Scientist: What is the target, and where does the binder sit?

Colleague: The target is the bacterial protein NapF. An 80-residue minibinder lays its three helices against a site made of loops, helical segments and a short stretch of strand. All structures and binding outcomes here are predictions from a modeled interface, not measurements.

Scientist: The NapF sequence is: MTHFFCRWLTQALGGSRKPEVVCHEARPPWAIEESQFLSLCSRCGECFKACPNGLLKPANQPEYDDTPIAGTPVLDLACGQCSYCGSCARACPTGALDLQLGRQVQTRVRIEASCQARQGFYCLLCEDACPQQAIKATADGVSINMAACDGCGACGLACLHGAITLIPQL

The starting binder is: QSEEEKRIERNHIRRVLRLLENRLKKTVEDNALIQSGRTKKGRRLKREHLEEWGGASIEPYIEFVREMIILLRKRLRELQ

A model of the two together, with the target as the first chain:
């Protein structure tokens, strides 16, 4: 079974190189460096069971199929916040999640147009929720001190207007 | 919905309820001071302290938070 694209077209599009697939979803805060993480993670799912907030899921986007990324843990902060409890790392049998080398969650906060403060309405929910006090809300909108932010997702959970998006920062 | 999924949702709802209940108390107190034009020490508030929110009414926010607390408490009971 031999399937060839036209060699001219294949070479014009970068030859035999395939686009590198990267994980574009956030890792748990304890994940070691990505290349080492992909080699050490056994895709066992013990971290999913261990997270008390149900934040971990297997990476399962179709573009990950047939790559080392498939089945590895990623965070879903849309419905919760990371408490930095370490349970996922303690459950990891391979050291791909390692408390000794822990890191903050690699996300940044984007404030969407539905934000009530950006529209000039009184709202303080995200400021109240931030344990790092990194958020200031005024009638001019919401500002975030990114140096103080640890990426936990508490502000997204608190925003009842759906105006907070947590963007993976790869 | 599994029992583990229900437990997780209950915990998230409780966290949000705590934030809303605390915010509601503070905002009702602040609104009463704003309506009187006074600080907690009885001094008259200057108009510029009220300008941080561009003259936005606080009462719609209080009403919104009260309604959300009612809805979340109902959901919490449904997850028992």
């Amino acid at each position: 079974m031999t399937h060839f694209f036209c060699r001219w077209l294949t070479q014009a599009l970068g030859g035999s190189r395939k686009p590198e697939v990267v994980c574009h979803e956030a890792r748990p805060p304890w994940a070691i460096e990505e290349s080492q993480f992909l080699s050490l993670c056994s895709r066992c799912g013990e971290c999913f069971k261990a997270c008390p907030n149900g934040l971990l899921k297997p990476a399962n986007q179709p573009e990950y199929d047939d790559t080392p990324i498939a089945g590895t843990p990623v965070l879903d902060l849309a419905c919760g916040q990371c408490s930095y409890c370490g349970s996922c790392a303690r459950a990891c049998p391979t050291g791909a999640l390692d408390l000794q080398l822990g890191r903050q969650v690699q996300t940044r906060v984007r404030i969407e147009a539905s934000c009530q403060a950006r529209q000039g309405f009184y709202c303080l929910l995200c400021e109240d929720a931030c344990p790092q006090q990194a958020i200031k809300a005024t009638a001019d909108g919401v500002s975030i001190n990114m140096a103080a932010c640890d990426g936990c997702g508490a502000c997204g959970l608190a925003c009842l207007h759906g105006a907070i998006t947590l963007i993976p920062q790869l | 919905q599994s029992e583990e999924e229900k437990r997780i949702e209950r915990n998230h709802i409780r966290r949000v309820l705590r934030l809303l209940e605390n915010r509601l108390k503070k905002t009702v107190e602040d609104n009463a001071l704003i309506q009187s034009g006074r600080t907690k020490k009885g001094r008259r508030l200057k108009r510029e302290h009220l300008e941080e929110w561009g003259g936005a009414s606080i009462e719609p926010y209080i009403e919104f938070v009260r309604e959300m607390i009612i809805l979340l408490r109902k959901r919490l009971r449904e997850l028992q």

What does W53F do in the binder's second helix?

Colleague: Predicted affinity is about the same, so the starting design remains the current lead. Trp53 rests against NapF's Ala117, Phe121 through Leu124, and Ala137 through Ala139. Phenylalanine keeps all of these except Cys123, which suggests that a smaller aromatic ring covers this patch adequately.

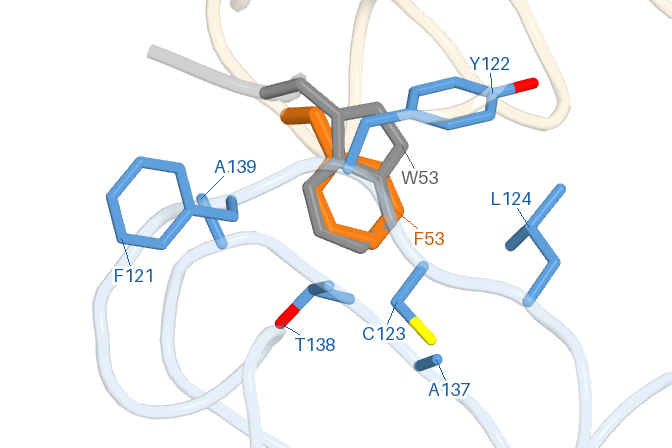
W53F beside NapF's Phe121 to Leu124 and Ala137 to Ala139, with the old side chain gray, the new one orange and target residues blue. These views use one predicted model apiece and draw its polar contacts as dashes; the text goes by what most predictions agree on, which may be fewer bonds.

Scientist: What about Y61F, in the third helix?

Colleague: That mutant is predicted to bind better and becomes the current lead. Either ring contacts the target's Tyr122, Cys123 and Leu125. Elsewhere, binder Leu19 now reaches Leu125, and binder Thr27 gains a hydrogen bond to Tyr122. This largely nonpolar patch may prefer a ring with no hydroxyl to bury.

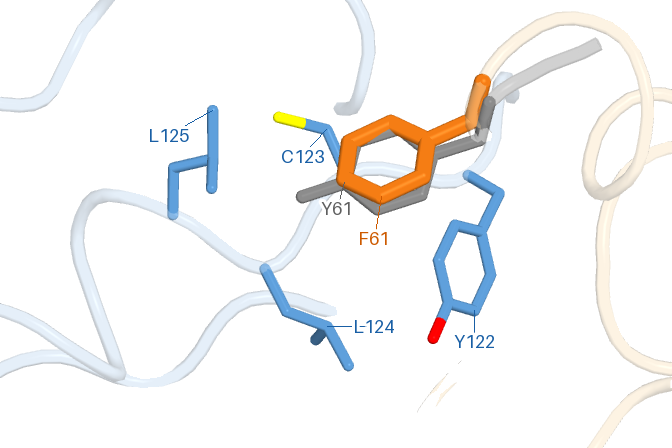
Y61F with NapF's Tyr122, Cys123, Leu124 and Leu125.

Scientist: How do T27M, G54S and F61A fare together?

Colleague: They are inferior by the score and are not kept. Ala61 still touches NapF's Tyr122 but loses Cys123 and Leu125. In the first helix, Met27 lies against Tyr122 without threonine's hydrogen bond, although binder Asp30 and His49 form new ones to it. Loop position 54 has no lasting target contact either way. Losing the ring is a plausible cause, but this mutant doesn't isolate it.

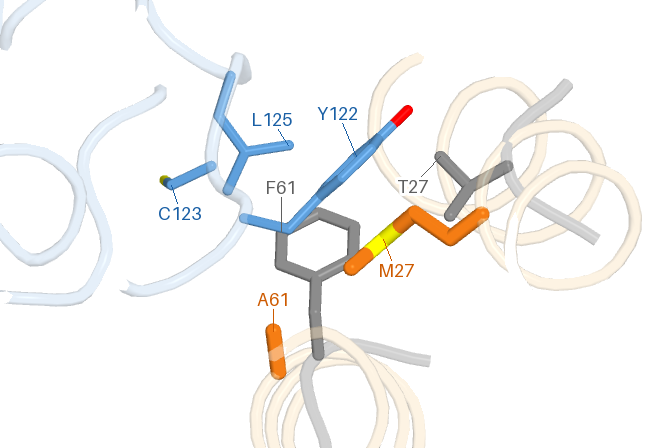
F61A and T27M with NapF's Tyr122, Cys123 and Leu125.

Scientist: And H12N, R15I and R38K?

Colleague: Predicted affinity is higher, and all three join Phe61 in the current lead. In the first helix, His12 lies against the target's Asn53 and Gly80, whereas Asn12 hydrogen-bonds to the Cys79 backbone and touches Leu157. Arg15 only grazes NapF's Asn53 and Gln81, while Ile15 settles against Gln81. Loop position 38 makes no stable contact with either side chain. A closer fit along the helix may explain the gain, though no single mutation can take the credit.

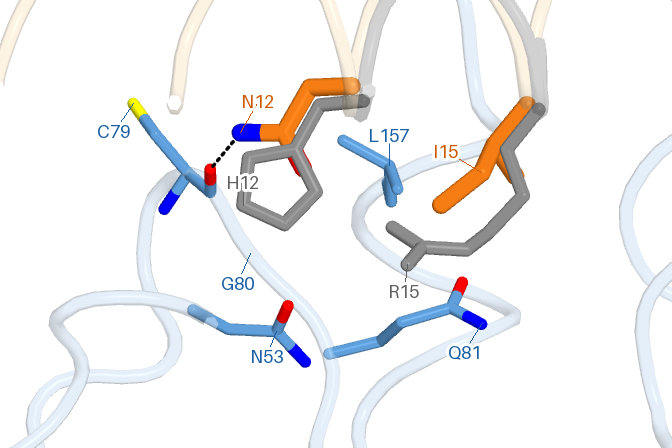
H12N and R15I with NapF's Asn53, Cys79, Gly80, Gln81 and Leu157.

Scientist: What happens with L20I, further along that helix?

Colleague: The prediction hardly moves, so Leu20 stays. Both isomers contact the target's Leu125 and Leu160, and this hydrophobic spot seems to accept either branching pattern.

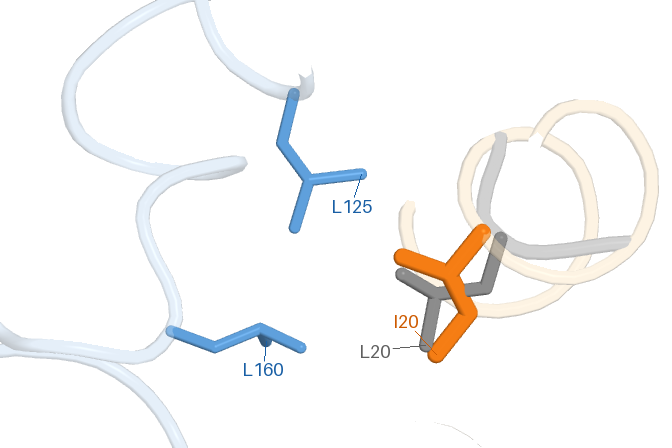
L20I with NapF's Leu125 and Leu160.

Scientist: How does F61I compare?

Colleague: It is predicted to bind worse, so Phe61 stays. Like alanine, isoleucine retains NapF's Tyr122 but misses Cys123 and Leu125. Binder Leu19 also loses the target's Ala158. Being hydrophobic is apparently insufficient here without the reach of a ring.

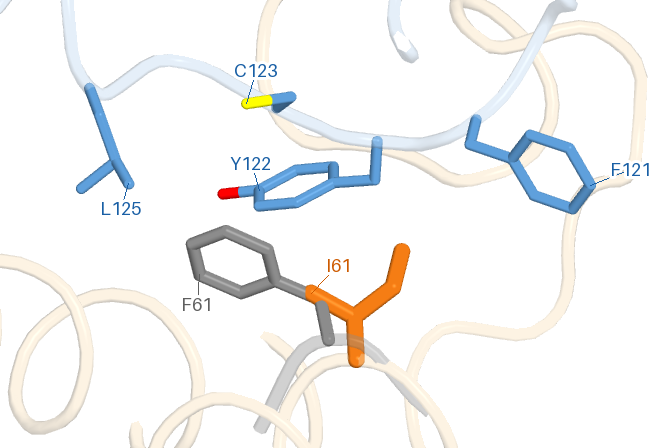
F61I with NapF's Phe121, Tyr122, Cys123 and Leu125.

Scientist: What if E52Q, I58V and F61I are combined?

Colleague: Predicted affinity is lower than the current lead's, and none is retained. Glu52, in the second helix, only brushes NapF's Thr138 and Ala139 in this comparison, and Gln52 brushes just Ala139. In the third helix, Val58 loses most of isoleucine's contact with the target's Tyr122. Ile61 again gives up Cys123 and Leu125. Since F61I is unfavorable alone, it could account for the result.

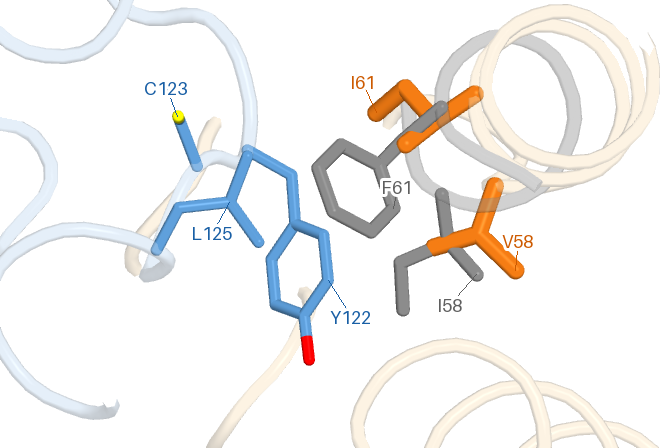
F61I and I58V with NapF's Tyr122, Cys123 and Leu125.

Scientist: What does R23N do in the first helix?

Colleague: This mutant is inferior by the score, so Arg23 remains. Arginine forms a salt bridge with the target's Asp128, hydrogen-bonds to Tyr122, and lies along Leu124 and Leu125. Asparagine keeps Leu125 and hydrogen-bonds to Asp128, but loses the rest, and contacts shift elsewhere along the helix. A short, neutral side chain probably cannot replace arginine's charge and length.

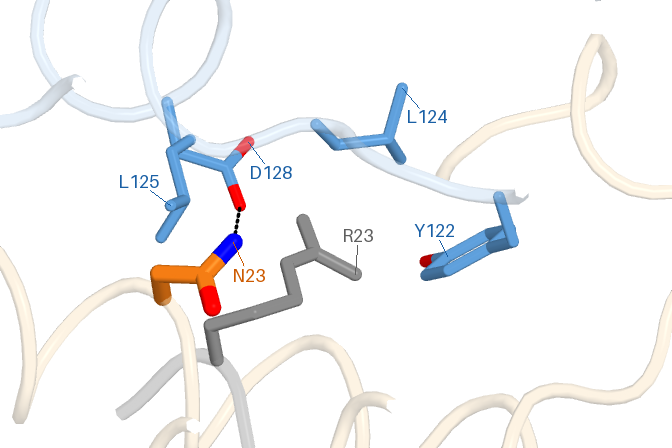
R23N with NapF's Tyr122, Leu124, Leu125 and Asp128.

Scientist: And F64L, in the third helix?

Colleague: It is predicted to bind about as well, leaving the current lead unchanged. Phe64 touches NapF's Leu160 and His161, while leucine touches only Leu160. The histidine contact appears dispensable.

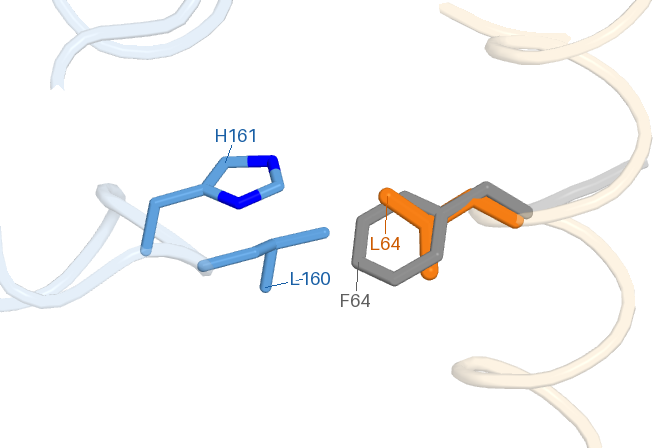
F64L with NapF's Leu160 and His161.

Scientist: What about S57P, in the loop before that helix?

Colleague: It is superior by the score and is carried into the current lead. The contacts don't explain why. Ser57 touches the target's Phe121 and hydrogen-bonds to the Tyr122 backbone, whereas proline merely skims Tyr122. Binder Val16 gains NapF's Leu160, but binder Thr27 loses Tyr122. One possibility is that proline's restricted backbone steadies the entry into the third helix.

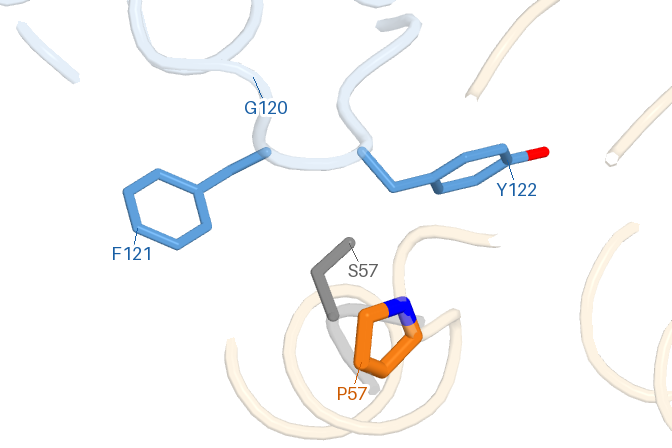
S57P with NapF's Gly120, Phe121 and Tyr122.

Scientist: How does I58M fare next door?

Colleague: Predicted affinity is essentially unchanged, and Ile58 stays. Methionine leans on the target's Tyr122 just as isoleucine does, so its flexibility seems to add little. Elsewhere, binder Arg23 picks up NapF's Leu125, while binder Val16 loses Leu160.

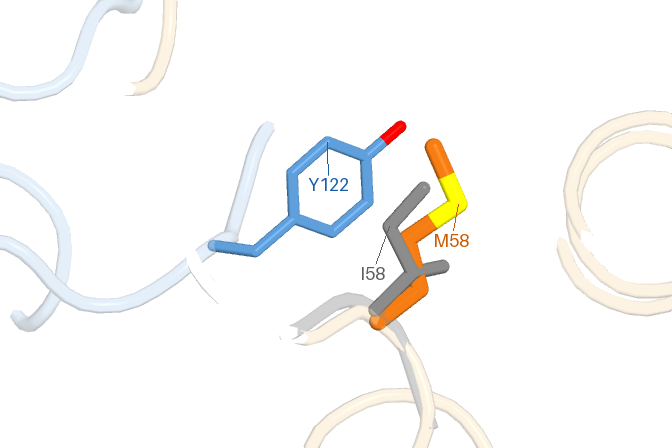
I58M with NapF's Tyr122.

Scientist: What comes of R23S, I58V and F64M together?

Colleague: The mutant is predicted to bind worse and is set aside. Ser23 hydrogen-bonds to NapF's Asp128 but lacks arginine's salt bridge and its contact with Leu124. Val58 still meets the target's Tyr122, and Met64 keeps Leu160 and His161. Several first-helix contacts also rearrange. The resemblance to R23N points toward position 23, although the other mutations may contribute.

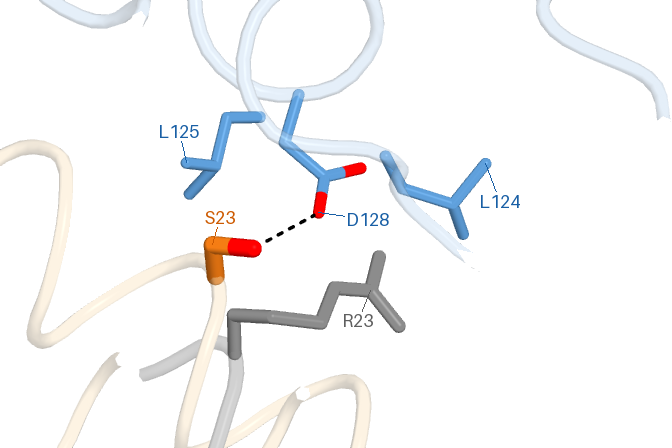
R23S with NapF's Leu124, Leu125 and Asp128.

Scientist: And L20A?

Colleague: Predicted affinity is lower, so leucine is kept. Leu20 spans the target's Leu125 and Leu160, but alanine scarcely reaches Leu125. Binder Val16 and Leu19 also lose NapF's Leu160 and Ala158, respectively. Given that isoleucine is tolerated, this position seems to need hydrophobic bulk.

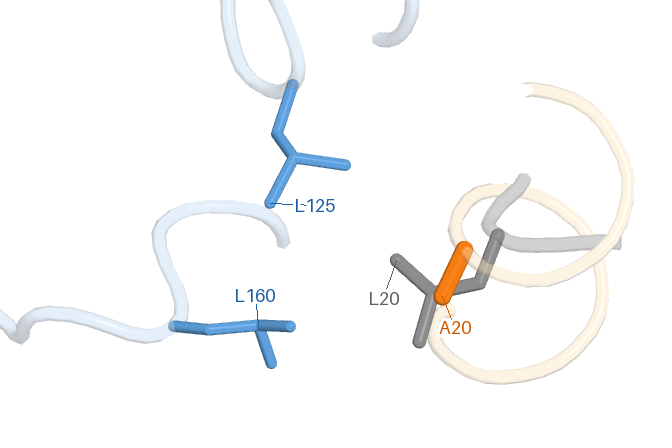
L20A with NapF's Leu125 and Leu160.

Scientist: What does F64R do?

Colleague: It is roughly level by the score, and Phe64 stays. Arginine trades the ring's packing against NapF's Leu160 and His161 for hydrogen bonds to His161 and the Tyr122 backbone. The new polar contacts may offset the lost packing.

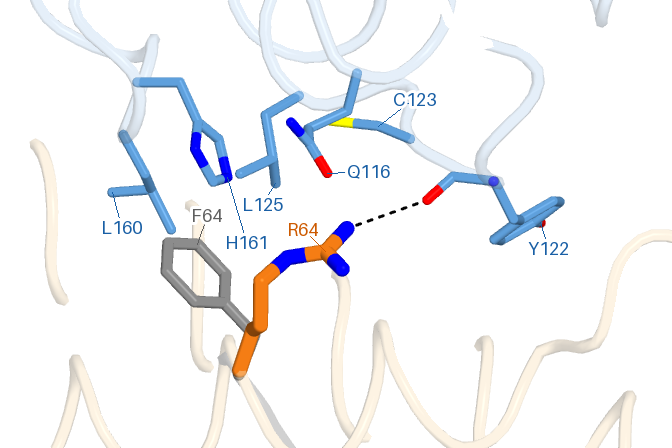
F64R with NapF's Gln116, Tyr122, Cys123, Leu125, Leu160 and His161.

Scientist: How about I58F?

Colleague: Predicted binding is much the same, so the current lead stands. Phenylalanine takes over isoleucine's contact with the target's Tyr122, and binder Arg23 gains Leu125. As with methionine, the side chain finds no new partner, which may be why its extra reach brings no advantage.

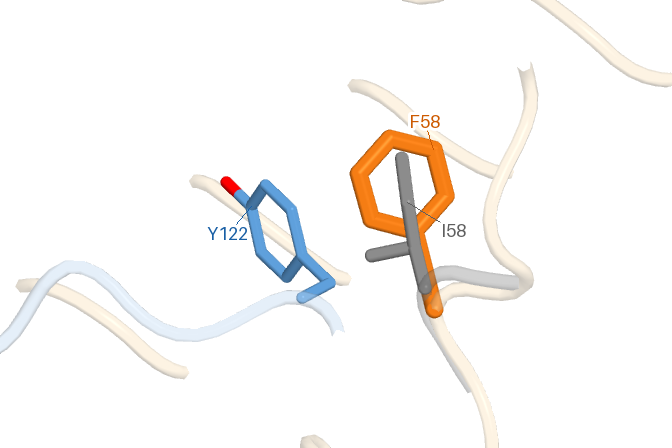
I58F with NapF's Tyr122.

Scientist: Which design is best overall?

Colleague: The one carrying H12N, R15I, R38K, S57P and Y61F. It is predicted to bind far better than the start, and its interface is modeled with confidence. Its sequence is: QSEEEKRIERNNIRIVLRLLENRLKKTVEDNALIQSGKTKKGRRLKREHLEEWGGAPIEPFIEFVREMIILLRKRLRELQ

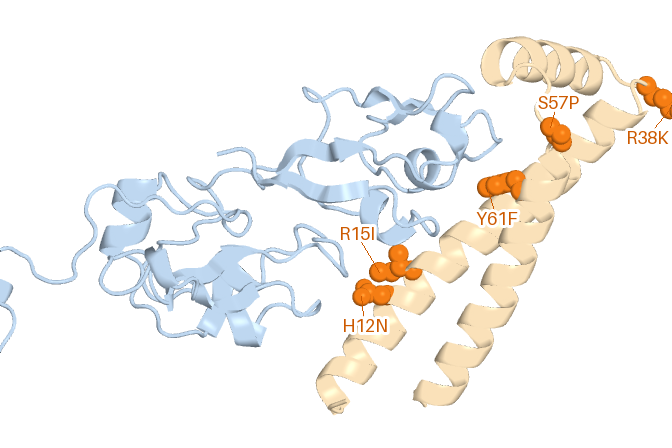
The final complex, with NapF pale blue, the binder pale orange and side chains that differ from the start as orange spheres.

Scientist: So what does this target want from a binder?

Colleague: The predictions favor hydrophobic coverage of NapF's Phe121 to Leu125 and of Leu160. On the binder, that means an aromatic ring at 53, phenylalanine at 61, and leucine or isoleucine at 20. Beside that packing, they favor Arg23 paired with the target's Asp128. Binder Glu52 also forms a salt bridge with NapF's Lys136 in the final model, though no mutant isolates its value.

Proline is preferred at loop position 57, and Asn12 and Ile15 are favored as part of a set with Lys38. There is more freedom at 58, which accepts isoleucine, methionine or phenylalanine, and at 64, which accepts phenylalanine, leucine or arginine. The predictions argue against removing the ring at 61 or giving it a hydroxyl, shrinking 20 to alanine, and placing a short, neutral side chain at 23.